# Designing a nanobody against a stress responsive alpha-beta barrel protein

The binder in this study covered a patch where a helix and a strand of its target meet through a short, acidic turn. The target was a stress responsive alpha-beta barrel domain protein from Candidatus Roizmanbacteria, and the binder was a nanobody. All structures and outcomes here were computed, and no affinity was measured.

Target sequence: MARWRSGNADVCKTSTAGVRFPHAPPSMIVHLALYKWKKTANKEEVNRIVKKIKLLKNRIEGIKDIKAGENFSKYNLGYSHAFVVFAEDKKSLEKYKNNKTHKEIAIKIERIEEESLGFDFED

Starting nanobody: QVQLVESGGGVVQTGDSLMLSCTVSGHIDDIRTLGWFRQTPRKQREFVAAIRVLSGREIYGNSVKGRFTVSRDNAKNMVYLRMNSLKPEDTAVYFCAVNDGRGSLPRLPEMYDYWGQGTQVTVSS

Here is the predicted structure of the unmutated complex.
């Protein structure tokens, strides 16, 4: 670590006080979706939907990752699945939401969902 | 912004049919659910029906299922509520509402971002 030495104590204090903690992660958008399926929903169809959504990370620029899985928490109110999309920015998330393959999957989801909840935040 | 204007309300007799319309205008690209609610004095808004934009899936409140039909015309940006076999208990102010896809809890008024002014439906005995 280089020490800054100027002609007065301000440089030493400034170099100590001017060191920023560069631990803030880059901003990204986290898009979370929770699903409760109809009682009549076919589990194999739900599993296919999960697989198809996860593959979209490889097809949409600005999507860093997609995680999805079955809920194992006891107090879940019937919400059995979650999808999490990590996007570089809001523009990338909009590309994801408007992607043709995503919309085709969303049509299938809308037919079998009972309820869903979305939660978007910046991290 | 999104603007919603209901029409078609009025006074009818028990057993009659009525169709409500809602014109949806403005920035509509993100709309995912179009809903109908109703309210009587001193009561919370009651969910009536909703239609999902992408799939066309229809959702109905228990008190109207089998009697009411929700539909939409994408070309005209309109949503409709066909009300058959009307009862005095259907008397209310009817509101159309939209949400921009933040989830699918269509029965909850809190999930709707934009609301119309409402149109009165009165069903006489």
């Amino acid at each position: 670590m280089a020490r800054w030495r100027s002609g007065n104590a301000d440089v030493c204090k400034t170099s100590t006080a001017g060191v920023r903690f560069p631990h803030a992660p880059p901003s990204m958008i986290v898009h979370l979706a929770l699903y409760k399926w109809k009682k009549t929903a076919n589990k194999e169809e739900v599993n296919r939907i999960v697989k198809k959504i996860k593959l979209l990370k490889n097809r949409i620029e600005g999507i860093k990752d997609i995680k999805a899985g079955e809920n194992f928490s006891k107090y879940n109110l019937g919400y059995s699945h979650a999808f999490v999309v990590f996007a570089e920015d809001k523009k990338s998330l909009e590309k994801y939401k408007n992607n043709k393959t995503h919309k085709e999957i969303a049509i299938k989801i809308e037919r079998i969902e009972e309820e869903s909840l979305g939660f978007d935040f910046e991290d | 912004q999104v603007q919603l204007v209901e029409s078609g309300g009025g006074v009818v007799q028990t057993g009659d049919s009525l169709m409500l319309s809602c014109t949806v205008s403005g920035h509509i690209d993100d709309i995912r659910t179009l809903g109908w609610f109703r309210q009587t004095p001193r009561k919370q808004r009651e969910f009536v029906a909703a239609i999902r934009v992408l799939s066309g899936r229809e959702i109905y409140g228990n008190s109207v299922k089998g009697r009411f039909t929700v539909s939409r015309d994408n070309a005209k940006n309109m949503v409709y509520l066909r009300m058959n076999s009307l009862k005095p208990e259907d008397t209310a102010v009817y509101f159309c509402a939209v949400n921009d896809g933040r989830g699918s809890l269509p029965r909850l008024p809190e999930m709707y971002d934009y609301w119309g002014q409402g149109t009165q439906v009165t069903v006489s005995s």

Residues are numbered sequentially along each chain, without an antibody numbering scheme. At the start, the binder's CDR2 loop met the target's E110, on the helix, and E113, in the turn, while CDR3 reached E115 and S116 on the strand. Each mutant was built from and compared with the current lead, initially this starting nanobody.

## The charged residues of the binding loops

D30->N/R52->K/R57->N/G103->L gave a poorer predicted binder. It could not be placed reliably on the target, so its new contacts were unknown. In the lead, binder R52 formed salt bridges with target E110 and E113, and G103 lay lightly against the target's strand. Leucine may have crowded that spot, but no single mutation could be blamed.

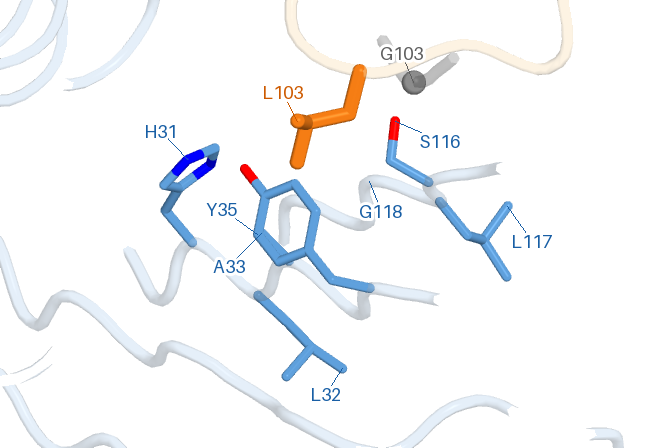
G103->L near target S116, L117 and G118, with the old side chain in gray, the new one in orange and target residues in blue. Dashes in these pictures mark polar contacts in a single prediction; a bond that most other predictions lack is treated as absent in the text.

R57->H/L105->F was also a poorer predicted binder, with no dependable model of the complex. Binder R57 had hydrogen-bonded to the backbone of target E110 and E113, and L105 had rested against target E115. Rigid rings may have suited these sites less well than flexible side chains.

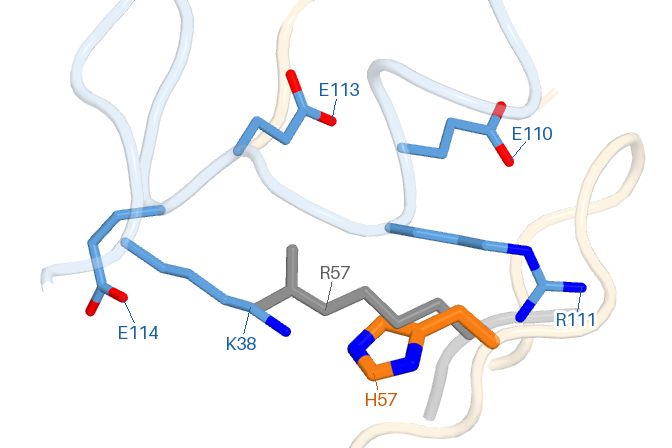
R57->H near target K38, E110, R111 and E113.

R57->V/L105->R produced a better predicted binder and became the current lead. Valine gave up the arginine's backbone hydrogen bonds, but it removed a positive charge near target K38 and settled against target R111. Binder R105 kept leucine's contact with target E115 and added a salt bridge to it. Both changes made electrostatic sense, though their shares could not be separated.

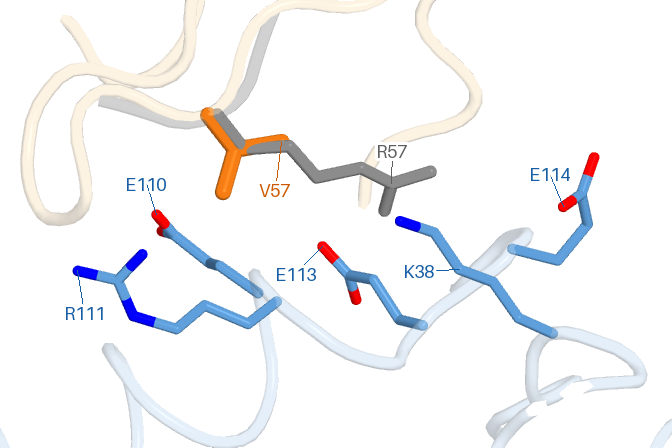
R57->V near target K38, E110 and R111.

## CDR2 on the helix and CDR3 on the strand

With S55->Y/V57->I/G103->P/S104->K, the nanobody became a much poorer predicted binder, and its position on the target was uncertain. Binder S55 had nestled against target I107 and E110, hydrogen-bonding to the glutamate through both backbone and side chain. Binder S104 had paired backbone to backbone with target S116. A bulky tyrosine or a loop-stiffening proline could have upset these arrangements.

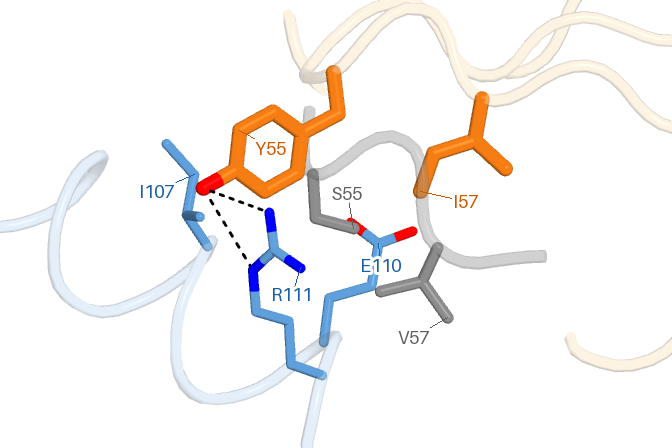
S55->Y/V57->I beside target I107, E110 and R111.

R52->Y/V57->Q left predicted binding about the same, and the lead was kept. Tyrosine lost the arginine's salt bridges but still lay against target E110 and hydrogen-bonded to E113. Glutamine only grazed target R111. Meanwhile, binder R32 gained a salt bridge to target E113, and binder L54 moved against target A106 and I107, which may have offset the losses.

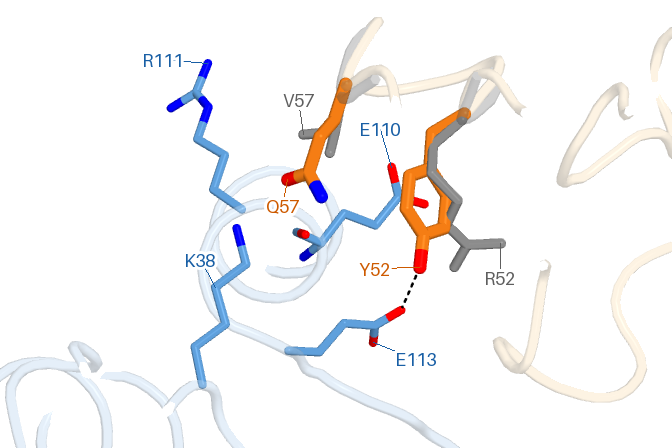
R52->Y/V57->Q among target K38, E110, R111 and E113.

S55->D alone made a much poorer predicted binder, for which no convincing complex emerged. Serine's hydroxyl can donate a hydrogen bond to target E110, whereas a charged aspartate cannot and would repel it. This suggested that the site needed a small, neutral donor.

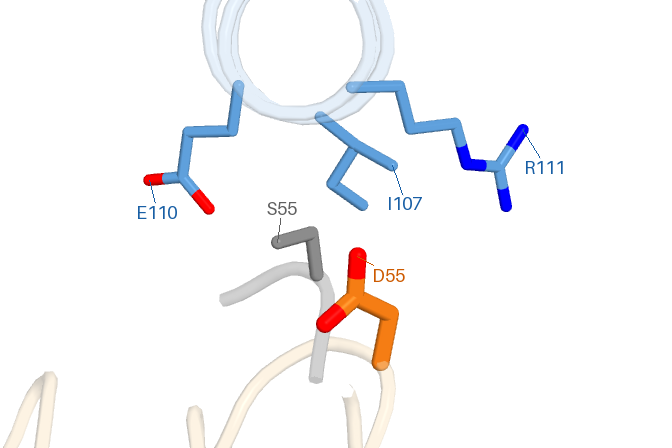
S55->D beside target I107, E110 and R111.

A much poorer predicted binder also came from R52->H/S55->Y/V57->N/R102->S, which lacked a reliable binding mode. It replaced both binder residues that had gripped target E110, along with the valine against target R111 and a CDR3 arginine that made only glancing contact. Losing S55 was a plausible cause, though not an isolated one.

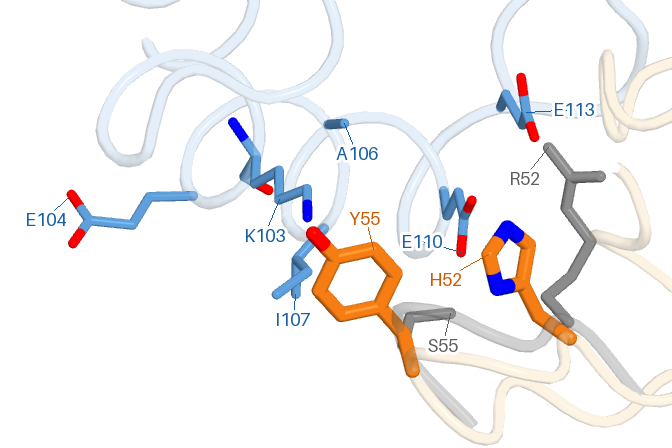
S55->Y/R52->H near target I107, E110 and E113, with the mutant laid onto the lead's pose.

S104->D was neither a better nor a poorer predicted binder, so it was not retained. Aspartate preserved the backbone hydrogen bonds to target S116 but put a negative charge near target E113. Binder R32 gained a hydrogen bond to S116, while binder R52 exchanged its salt bridge to target E110 for a bond to that residue's backbone. The interface apparently absorbed the charge by rearranging.

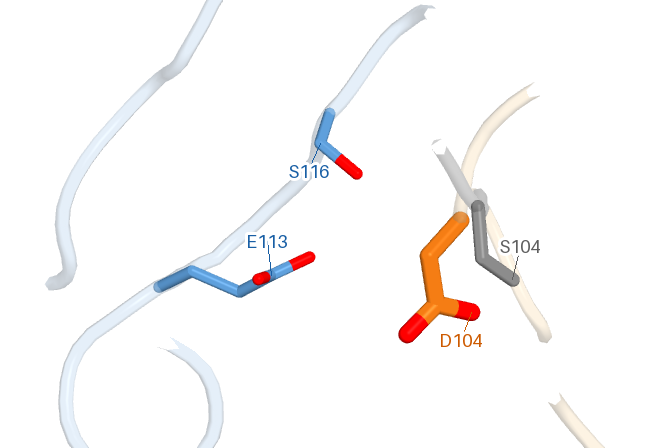
S104->D beside target E113 and S116.

S55->D/G103->Q yielded a much poorer predicted binder with no trustworthy placement. The aspartate again replaced the hydroxyl that had bonded to target E110. Since that mutation had been very costly by itself, the result said little about glutamine beside the target's strand.

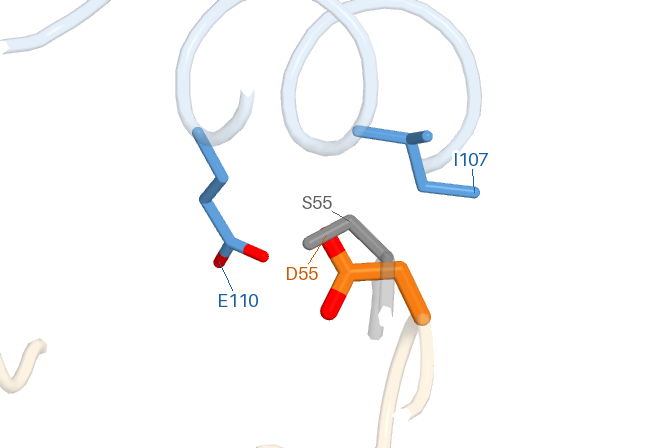
S55->D beside target I107 and E110.

L54->G/G103->M/S104->I/R107->Q, too, was a much poorer predicted binder and could not be positioned with confidence. It removed a leucine that brushed the target's helix and added hydrophobic bulk where the binder met target S116, L117 and G118. Binder R107 had made no consistent contact, so the other three mutations were the likelier causes.

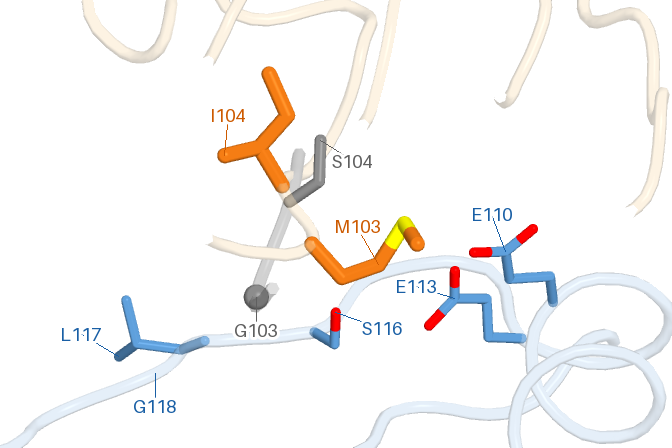
G103->M/S104->I near target E113, S116, L117 and G118, with the mutant laid onto the lead's pose.

## The strand edge and the neighboring helix face

R102->S gave a better predicted binder and took over as the current lead. The arginine had only skimmed target K97, H102 and A106, whereas serine sat against target G118. A short side chain probably let CDR3 approach the strand more closely, and removing a positive charge near K97 may also have helped.

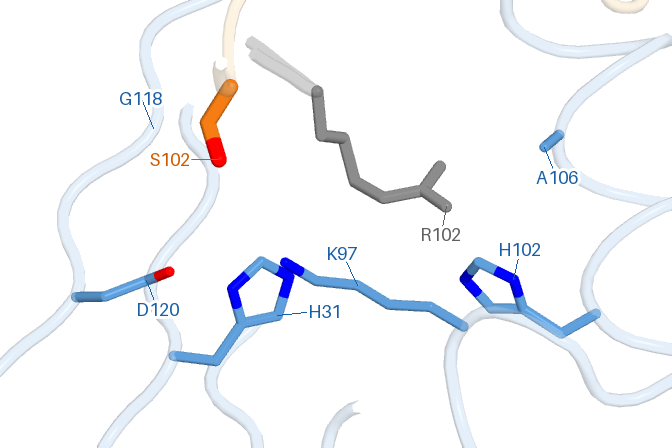
R102->S among target K97, H102, A106 and G118.

S104->N made no appreciable difference to predicted binding, and the lead stood. Like serine in this lead, asparagine hydrogen-bonded to target E113 and kept the backbone pairing with target S116. Its extra surface against E113 brought no evident gain.

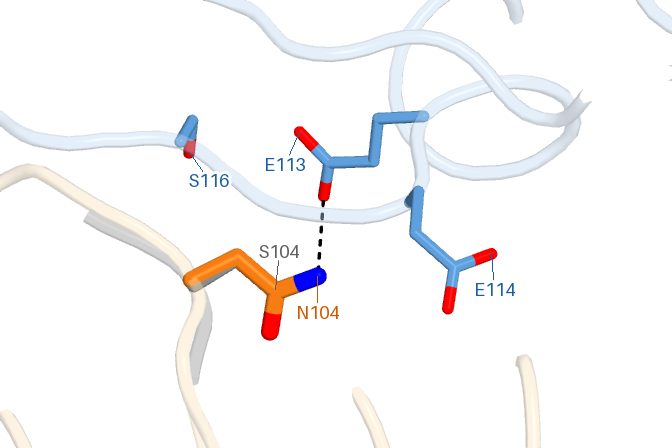
S104->N beside target E113, E114 and S116.

S55->T/S104->G resulted in a much poorer predicted binder whose complex was unresolved. Threonine kept a hydroxyl but added a methyl group where serine had fitted against target I107 and E110. Glycine removed the side chain that bonded to target E113 and may have loosened CDR3. Either could have been responsible.

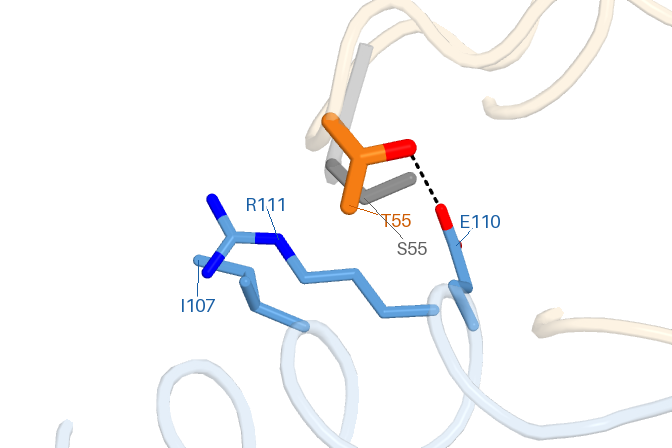
S55->T beside target I107, E110 and R111.

On its own, S104->V was a poorer predicted binder. Valine made only faint contact with target E115 and S116, and the hydrogen bonds to E113 and S116 disappeared. Because aspartate and asparagine had both preserved the backbone pairing, the position seemed to favor a small polar side chain over a branched hydrophobic one.

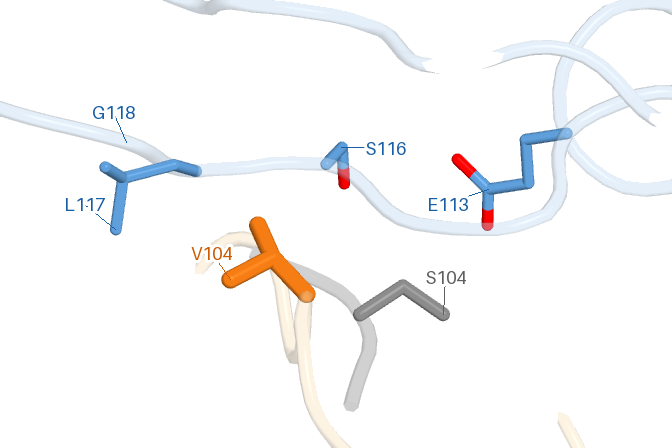
S104->V near target E113, S116, L117 and G118.

L54->T turned the lead into a much poorer predicted binder, without a credible bound position. Leucine had touched target A106, I107 and E110 only lightly, so the contacts did not explain so large a loss. It may have covered a hydrophobic patch on the helix or supported the shape of CDR2.

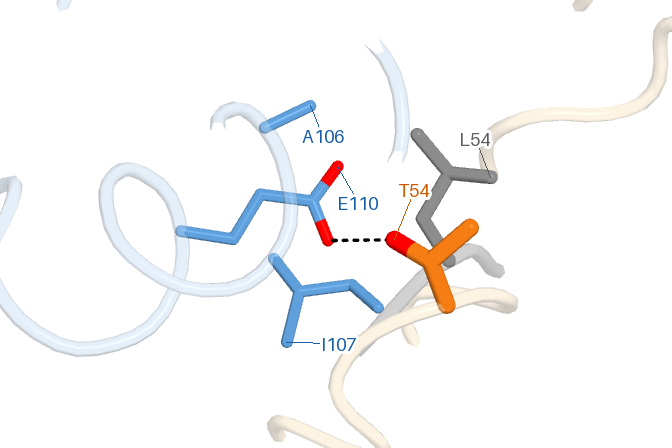
L54->T near target A106, I107 and E110.

## Across the whole interface

R52->K/S102->D/S104->N/Y112->W was a better predicted binder and became the current lead. Binder D102 formed a salt bridge with target K97, despite lying near target D120. Binder N104 kept its pairing with target S116, lay against E113 and E115, and hydrogen-bonded to the backbone of E114. Binder K52 still touched target E110 but lost the arginine's salt bridges, and W112, like the tyrosine before it, made no lasting contact.

Elsewhere, binder L54 closed onto target I107, and binder D30 no longer sat near the like-charged target E94. The bridge to K97 was an attractive explanation, since asparagine alone had changed little, but no mutant isolated it.

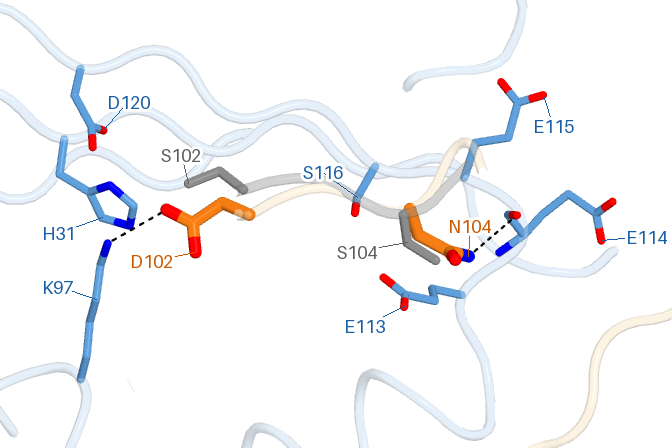
S104->N/S102->D near target K97, E113, E114, E115, S116 and D120.

R32->K/V57->R/N104->S/W112->Y produced a much poorer predicted binder and was set aside. Lysine withdrew binder position 32 from the like-charged target K97, and position 112 stayed clear of the target. Binder R57 regained its backbone hydrogen bonds but again approached target K38. Binder S104 touched target S116 without hydrogen-bonding to it, and binder D102 lost its salt bridge to K97 although it was not mutated. The combination appeared to have shifted CDR3 out of place.

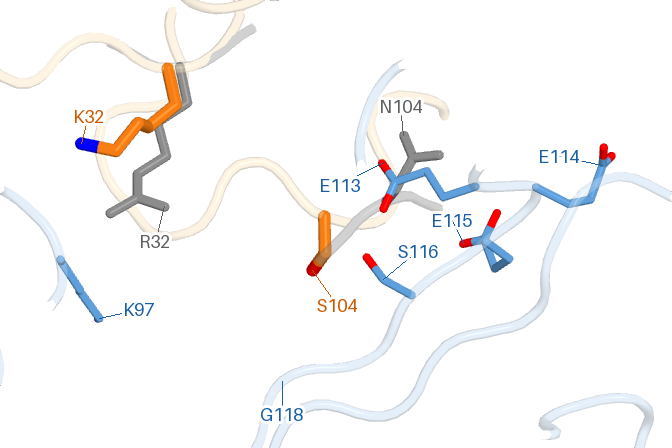
N104->S/R32->K near target K97, E113, E114, E115 and S116.

## What this surface asks of a binder

The best design carried R52->K/R57->V/R102->D/S104->N/L105->R/Y112->W relative to the start. It was a much better predicted binder than the starting nanobody, with a moderately confident modelled interface.

Final nanobody: QVQLVESGGGVVQTGDSLMLSCTVSGHIDDIRTLGWFRQTPRKQREFVAAIKVLSGVEIYGNSVKGRFTVSRDNAKNMVYLRMNSLKPEDTAVYFCAVNDGDGNRPRLPEMWDYWGQGTQVTVSS

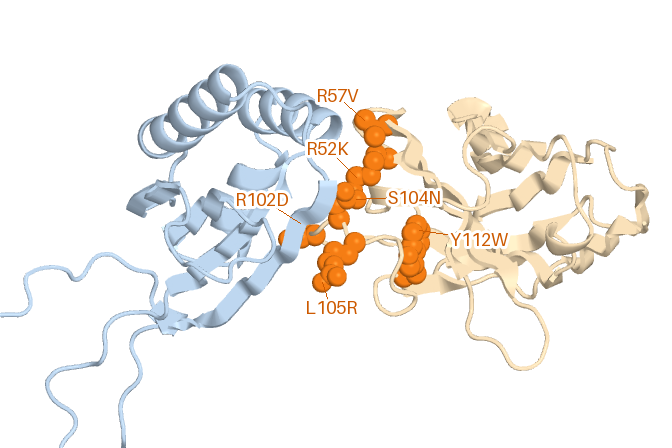
The final complex, with the target in pale blue, the binder in pale orange and side chains that differ from the start as orange spheres.

On the helix, the predictions favored serine at binder position 55, hydrogen-bonded to target E110, and leucine at 54, over target A106 and I107. Position 52 was more tolerant, with arginine, lysine and tyrosine all appearing in competitive designs. At 57, they favored a neutral residue such as valine, away from the charge of target K38.

Along the strand, they favored a small polar residue at binder position 104 that preserved backbone pairing with target S116, and arginine at 105 opposite target E115. Position 102 did best with a short side chain, either serine against target G118 or aspartate facing target K97. The evidence for V57, D102 and R105 came only from combined mutations.

The clearest things to avoid, by these predictions, were a negative charge at binder position 55, a small polar replacement for L54 and a branched hydrophobic residue at 104. Every mutant that replaced binder G103 also fared poorly, always alongside other changes, so glycine remained the cautious choice there.